Designing a minibinder against subtilisin inhibitor 1

The target was subtilisin inhibitor 1 from a flowering plant, or possibly one domain of it: MTEENRQFRQSHRTELGGDEERRALKNAWPEVVGLTAEDAEKRIKEDKPEAHVQVVPPNHFVTADYNEGRVRIFINLSGRVLKAPVIG

The starting design was a minibinder of 90 residues: SEEEMIEMVKYILSNPEVRRLLAELASYQGKRPKSEYTKERFDKIFEIGDKLEELVRSLGFEAEIKYILEEDPSGDYLTADPWVKASPLQ

Predicted starting complex, target first:
């Protein structure tokens, strides 16, 4: 990629690009709390189609690592999302 | 009960050796090119998982580790995300 291509792309940035930048930076889904895991996964994949979703029931535990392609959904015994899923 | 399950998991995760084994496991897993998921890497993952199950059992609980293997749409990457199911001994 040439220096001219970088400069050209920057010149097309607009004031309203803030909403698209906010969506690109979306790292949490508080809106899915209380949904079923299935509905939460569907909603998450609308924003992040490549997400690897891990559903974690109450009597399970998982690694404490960070994975930018993963979204963990912690559910209660009723199968409802307990807390806002986040990238990691 | 749900509260008992939460307290059990909290107790298990408070153990420093449990945390150490989970950290070691995490160093071998995650989204990677398929070529990085060699037999040797899987053998190491399973070895750590076996130690973790054995440790949780020594703390007085039943334990079963499960591995979720997912391919990305391109077929070029795998993710191995282990989780551990724990329950009181019968």
């Amino acid at each position: 990629m040439t220096e001219e291509n970088r400069q050209f792309r920057q010149s097309h940035r607009t004031e309203l690009g803030g909403d698209e930048e906010r969506r690109a930076l979306k790292n949490a889904w508080p809106e899915v709390v209380g949904l079923t895991a299935e509905d939460a996964e569907k909603r998450i994949k609308e924003d992040k189609p490549e997400a690897h979703v891990q559903v974690v029931p109450p009597n399970h535990f998982v690694t404490a690592d960070y994975n930018e392609g993963r979204v963990r959904i912690f559910i209660n015994l009723s199968g409802r999302v307990l807390k806002a899923p986040v990238i990691g | 009960s749900e509260e008992e399950m939460i307290e059990m998991v909290k107790y298990i995760l408070s153990n420093p050796e449990v945390r150490r084994l989970l950290a070691e496991l995490a160093s071998y897993q995650g989204k990677r090119p398929k070529s990085e998921y060699t037999k040797e890497r899987f053998d190491k993952i399973f070895e750590i998982g076996d130690k973790l199950e054995e440790l949780v059992r020594s703390l007085g609980f039943e334990a079963e580790i499960k591995y979720i293997l997912e391919e990305d749409p391109s077929g070029d990457y795998l993710t191995a995300d282990p989780w551990v199911k724990a329950s009181p001994l019968q």

The site centred on the target's loop from Pro58 to Asp65, flanked by strand residues such as His52, Gln54 and Arg70 and by a second loop carrying Asn76 and Leu77. The binder's third strand made backbone hydrogen bonds to target Asn59 and Phe61, and its first two helices also packed against Phe61. All structures and outcomes described here were computed with a structural model, so they are plausible but experimentally untested.

The starting design served as the current lead, and the first substitution changed Pro82 to Val in its third strand. Predicted binding was reduced. The proline had only grazed target Gln54, Val62 and Thr63, and the variant could not be placed reliably on the target. Such light contacts did not explain the loss.

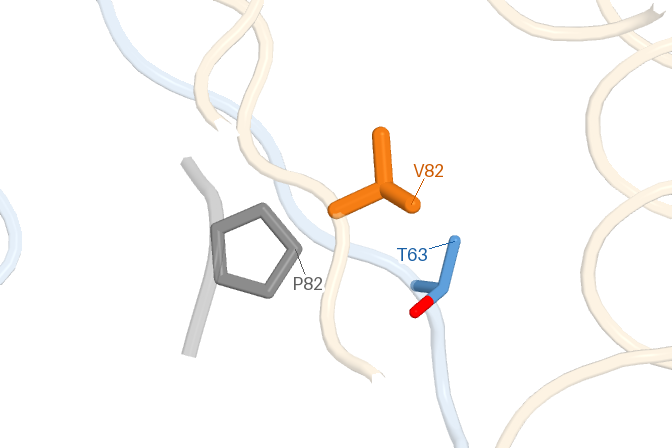
Pro82 to Val near target Thr63, with the old side chain in gray, the new one in orange and the target in blue. These views use one predicted model apiece and draw its polar contacts as dashes; the text goes by what most predictions agree on, which may be fewer bonds.

Further along that strand, Ala86 to Gln gave a design predicted to bind worse. The alanine's backbone had hydrogen bonded to target Asn59, and no clear binding arrangement emerged with glutamine. Both residues offer the same backbone groups, so the longer side chain may have been hard to accommodate.

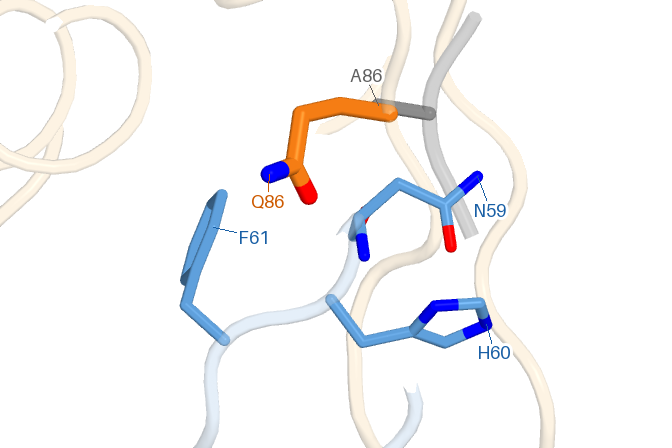
Ala86 to Gln, with target Asn59, His60 and Phe61.

Changing Leu13 to His in the binder's first helix reduced predicted binding. Leucine had lain against target Phe61, whereas the variant's position was uncertain. A more polar side chain was probably a poorer partner for that hydrophobic ring.

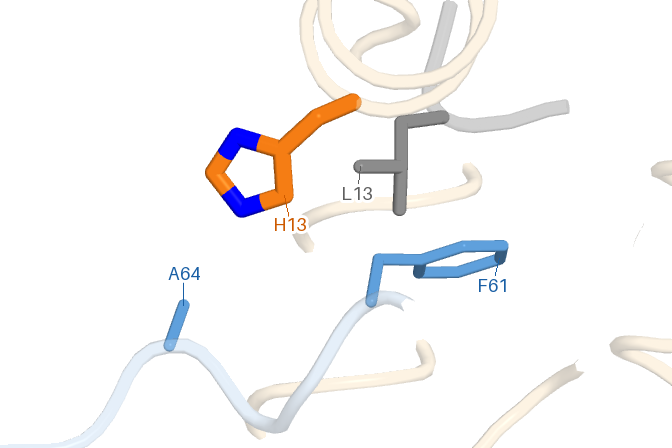
Leu13 to His beside target Phe61 and Ala64.

The next design, Leu22 to Ser in the second helix, was predicted to bind worse. Leucine had covered target Phe61 and Thr63, and no dependable complex was modelled without it. Serine, small and polar, probably left that surface exposed.

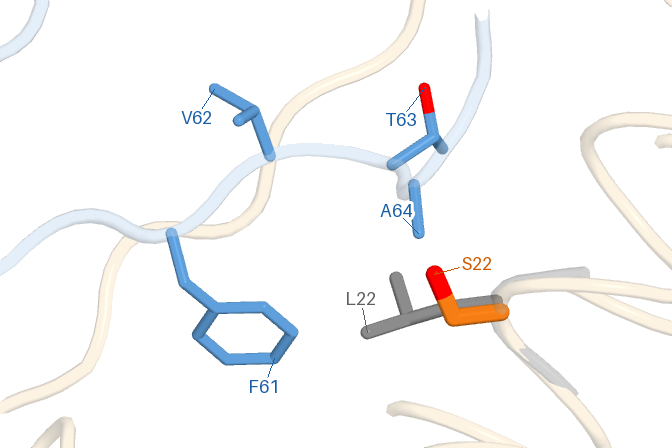
Leu22 to Ser, with target residues Phe61 through Ala64.

Val9 to Ala in the first helix was paired with Glu70 to Met in the second strand, and predicted binding fell. Valine had packed against target Asn59, and glutamate had hydrogen bonded to target His52. Alanine offers less surface and methionine is a poor hydrogen bond partner, so either could have mattered, but the new contacts could not be established.

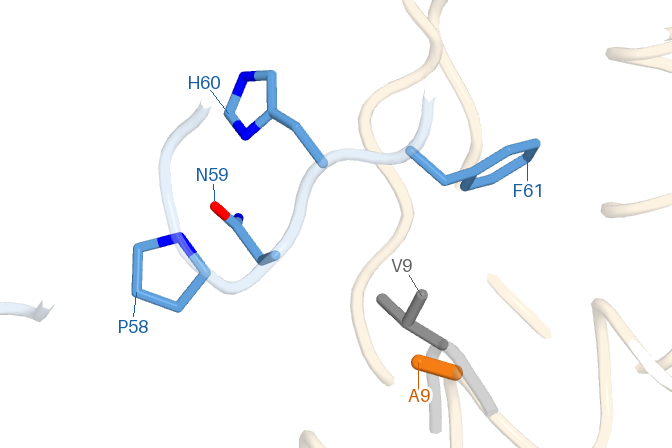
Val9 to Ala, overlaid on the earlier design's pose, with target Pro58 through Phe61.

With Lys85 changed to Thr in the third strand, the binder was predicted to bind worse. Lysine's long side chain had rested on target His60. Threonine generally suits strands but may have lacked the reach, although the modelled complex was too uncertain to show this.

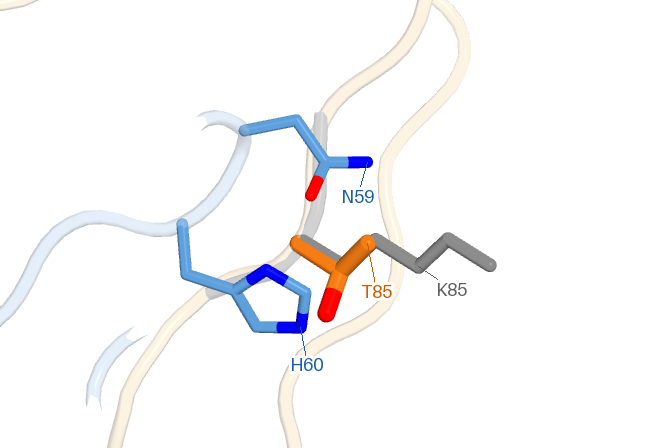
Lys85 to Thr, overlaid on the earlier design's pose, with target Asn59 and His60.

Ser35 to Gly in a binder loop was combined with Trp83 to Ile in the third strand. Predicted binding was greatly improved, and this design became the current lead, carrying both substitutions forward. Position 35 had no lasting contact with the target before or after. Tryptophan had packed against target Gln54, Val55 and His60, while isoleucine kept His60 and engaged Val56 and Val62. Binder Pro82 also settled onto target Thr63, and binder Thr79 lost its packing on target His52. A compact, branched hydrocarbon plausibly fitted the two valines better than a broad ring could, though a contribution from the glycine could not be excluded.

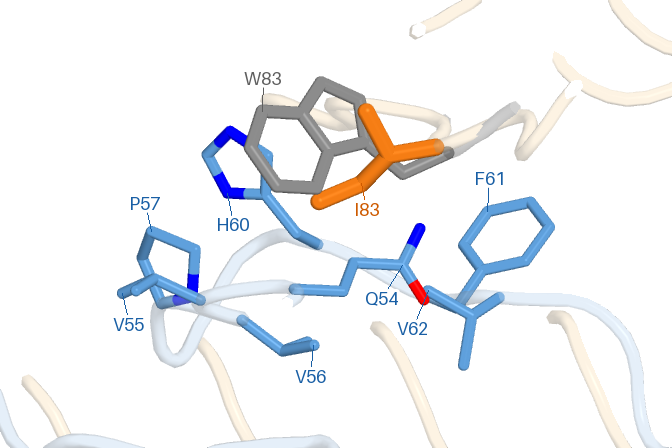
Trp83 to Ile, with target Gln54 through Pro57 and His60 through Val62.

Lys85 to Arg in the third strand left predicted binding essentially unchanged, and the lysine was retained. Both long, positively charged side chains lay against target His60, consistent with a need for reach. Elsewhere, binder Lys31 gained a salt bridge to target Glu68, while binder Ala26 lost contact with target Asp65.

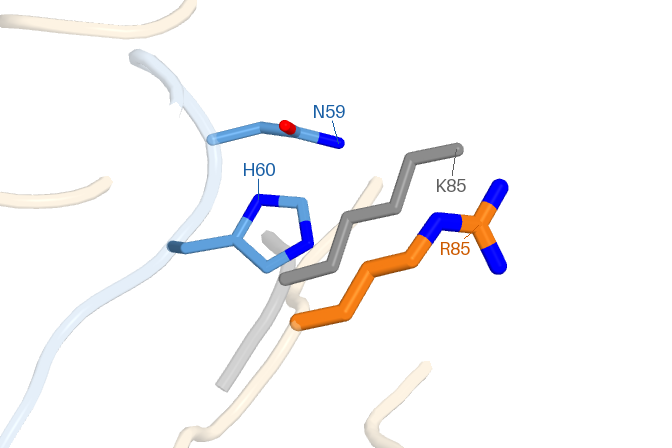
Lys85 to Arg beside target Asn59 and His60.

A design carrying Glu2 to Val in the first helix and Leu52 to Trp in the third was predicted to bind far worse. Glutamate had packed against target Asn76 and Leu77 and hydrogen bonded to the latter's backbone, while leucine had just brushed target Phe61. The variant had no trustworthy placement. Valine's side chain cannot make that bond, and tryptophan may have crowded the binder's helices, but the effects could not be separated.

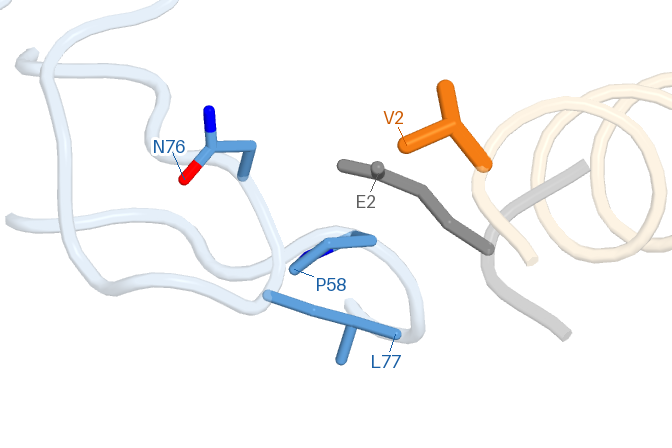
Glu2 to Val, overlaid on the earlier design's pose, with target Pro58, Asn76 and Leu77.

Glu2 to Ala and Ile12 to Tyr, both in the first helix, together reduced predicted binding sharply. No convincing complex was obtained. Alanine removed the side chain that had reached target Asn76 and Leu77, and tyrosine introduced a bulky ring where isoleucine had met target Phe61. Either might have been responsible.

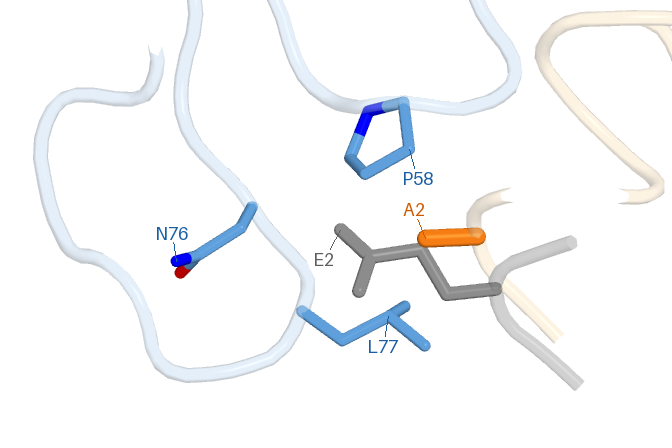
Glu2 to Ala, with target Pro58, Asn76 and Leu77.

When Glu2 to Met in the first helix accompanied Asp81 to Phe in the third strand, predicted binding was much reduced. Methionine packed against target Pro58, Asn76, Leu77 and Leu82 but lacked the hydrogen bond to Leu77. Phenylalanine rested on target His52 in place of aspartate's salt bridge to target Arg70, and binder Pro73 lost contact with target Glu50. The added hydrophobic packing apparently could not make up for the lost polar interactions.

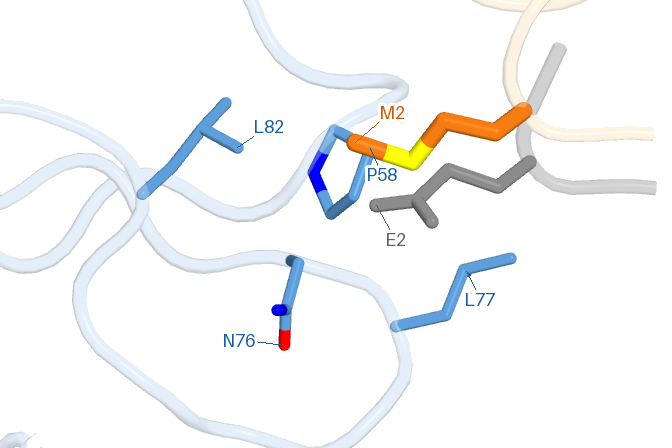
Glu2 to Met among target Pro58, Asn76, Leu77 and Leu82.

The design with Thr79 to Leu in the third strand was predicted to bind about as well as the current lead, and was not adopted. Threonine had skimmed target Asn67, whereas leucine packed against target His52. Binder Glu70 and Pro73 lost their packing on target His52 and Glu50, respectively, so gains and losses may have cancelled.

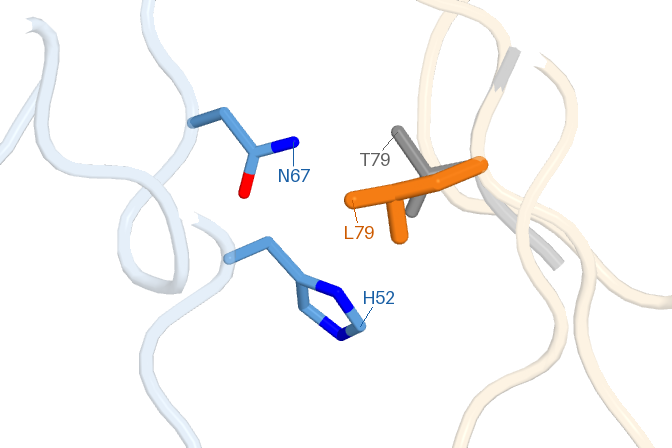
Thr79 to Leu, with target His52 and Asn67.

Combining Leu22 to Phe in the second helix with Pro82 to Leu in the third strand caused a large drop in predicted binding. Binder Leu22 had packed against target Phe61 and Thr63. The proline had also touched Thr63, with a backbone hydrogen bond to target Gln54. Two larger side chains may have overfilled this patch, though the variant's position was too doubtful to tell.

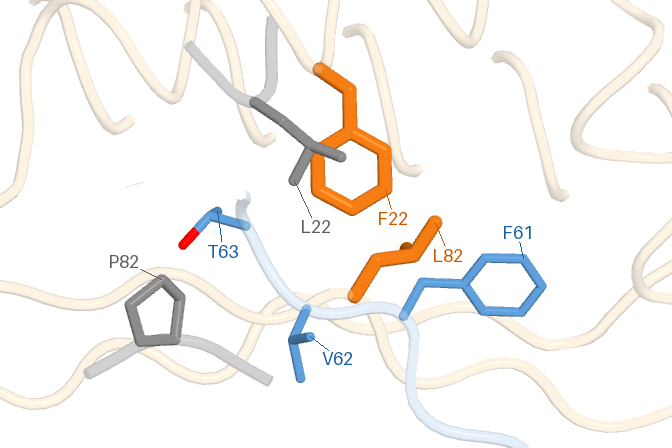
Leu22 to Phe and Pro82 to Leu, with target Phe61, Val62 and Thr63.

The third-strand substitution Ala86 to Gln was then made in the current lead, and the design was predicted to bind worse. The backbone hydrogen bond to target Asn59 disappeared, and glutamine found no stable partner. Binder Ile12, Leu22 and Pro73 lost contact with target Phe61, Thr63 and Glu50, respectively. New contacts from binder Tyr77 to target His52 and Asn67 seemingly did not compensate.

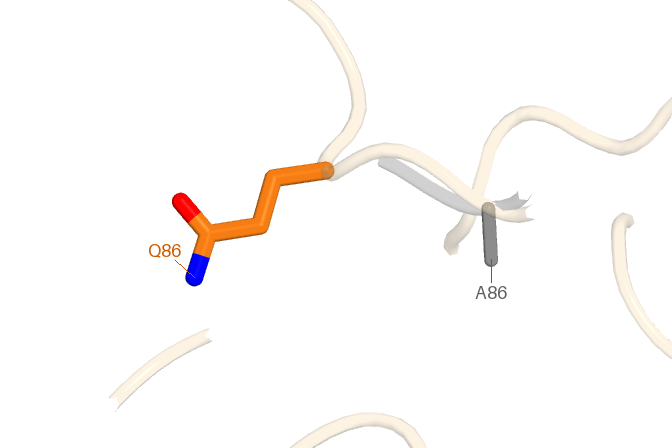
Ala86 to Gln, with the old binder overlaid on the new pose and no target residue near enough to draw.

Pro82 to Val in the third strand was likewise revisited, and predicted binding improved. This design became the current lead. Valine kept the backbone hydrogen bond to target Gln54, while both position 82 and binder Leu22 stopped packing against target Thr63. These contacts did not explain the gain. The same substitution had been unfavorable in the starting design, so valine's preference for strands perhaps helped only once binder Gly35 and Ile83 were present.

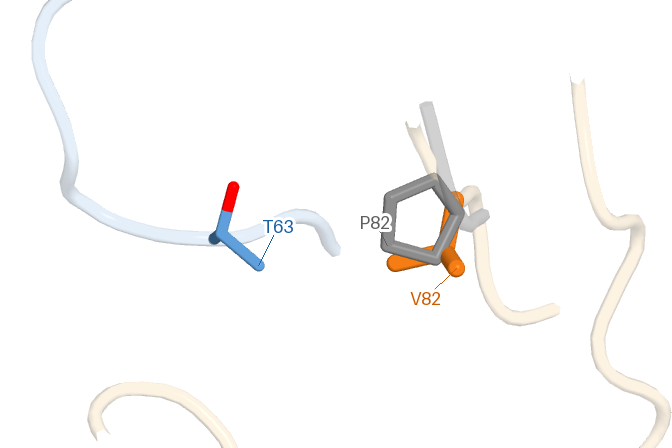
Pro82 to Val near target Thr63, with the old binder overlaid on the new pose.

Glu2 to Tyr and Leu13 to Asn, both in the first helix, gave a design predicted to bind much worse. Tyrosine touched target Leu77 but lost glutamate's hydrogen bond to it and the packing on target Pro58 and Asn76. Asparagine still met target Phe61, though with a polar amide. The binder shifted, bringing its Val9 onto target Phe61 and its Leu25 and Gln29 to target Thr63. Meanwhile, its Met5, Leu22 and Val82 lost their respective contacts with target Pro58, Phe61 and Gln54. Either substitution could have driven the rearrangement.

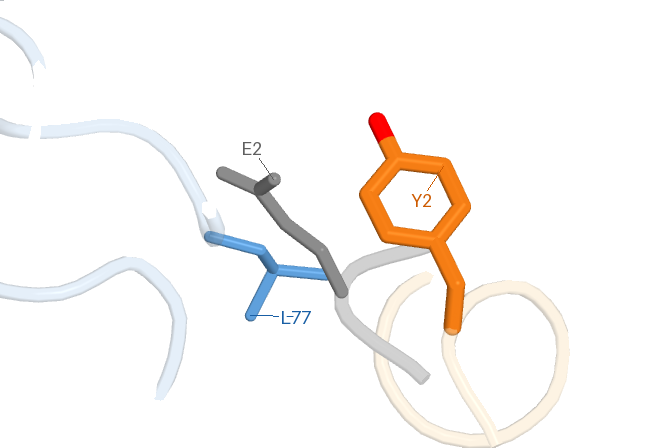
Glu2 to Tyr near target Leu77, with the old binder overlaid on the new pose.

Changing Val56 to Ile in the binder's third helix greatly reduced predicted binding. Both residues only grazed target Phe61. Binder Val9 gained contact with that ring, but binder Val82 lost its hydrogen bond to target Gln54, and binder Ile83 came away from target Val56. One extra carbon may have altered the binder's internal packing enough to disturb its strand.

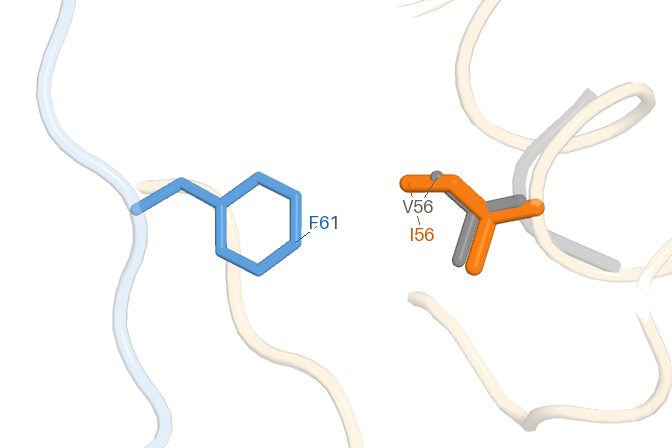
Binder Val56 to Ile beside target Phe61.

The best design overall carried Ser35 to Gly, Pro82 to Val and Trp83 to Ile. It was predicted to bind far better than the starting design, with a confidently modelled interface.

Its sequence was: SEEEMIEMVKYILSNPEVRRLLAELASYQGKRPKGEYTKERFDKIFEIGDKLEELVRSLGFEAEIKYILEEDPSGDYLTADVIVKASPLQ

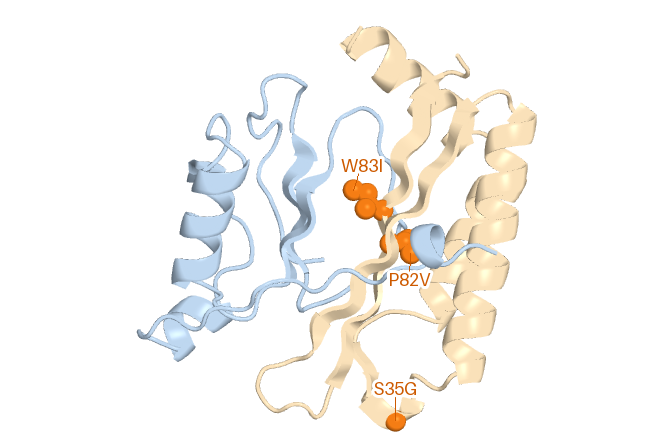
The final complex, with the target in pale blue, the binder in pale orange and the side chains that differ from the start as orange spheres.

For this target, the predictions favored a binder strand whose backbone at positions 82, 84 and 86 hydrogen bonded to target Gln54, Phe61 and Asn59. Along it, they favored a compact hydrophobic isoleucine at 83 against target Val56, His60 and Val62, though this was introduced only together with glycine at 35. Valine at 82 helped only in that background. Position 85 suited a long side chain, lysine or arginine, over target His60, and position 86 suited the small alanine.

Around the strand, the predictions favored aliphatic residues at binder positions 12, 13, 22 and 84 enclosing target Phe61. They also supported keeping binder Glu2, Glu70 and Asp81 as polar partners for target Leu77's backbone, His52 and Arg70, although these three, like binder Ile12, were never changed alone, and Val84 was never changed. The substitutions to avoid, on these predictions, were polar residues facing target Phe61, threonine at binder position 85, glutamine at 86, and added bulk in the helices near that ring, even where direct contact with the target was slight.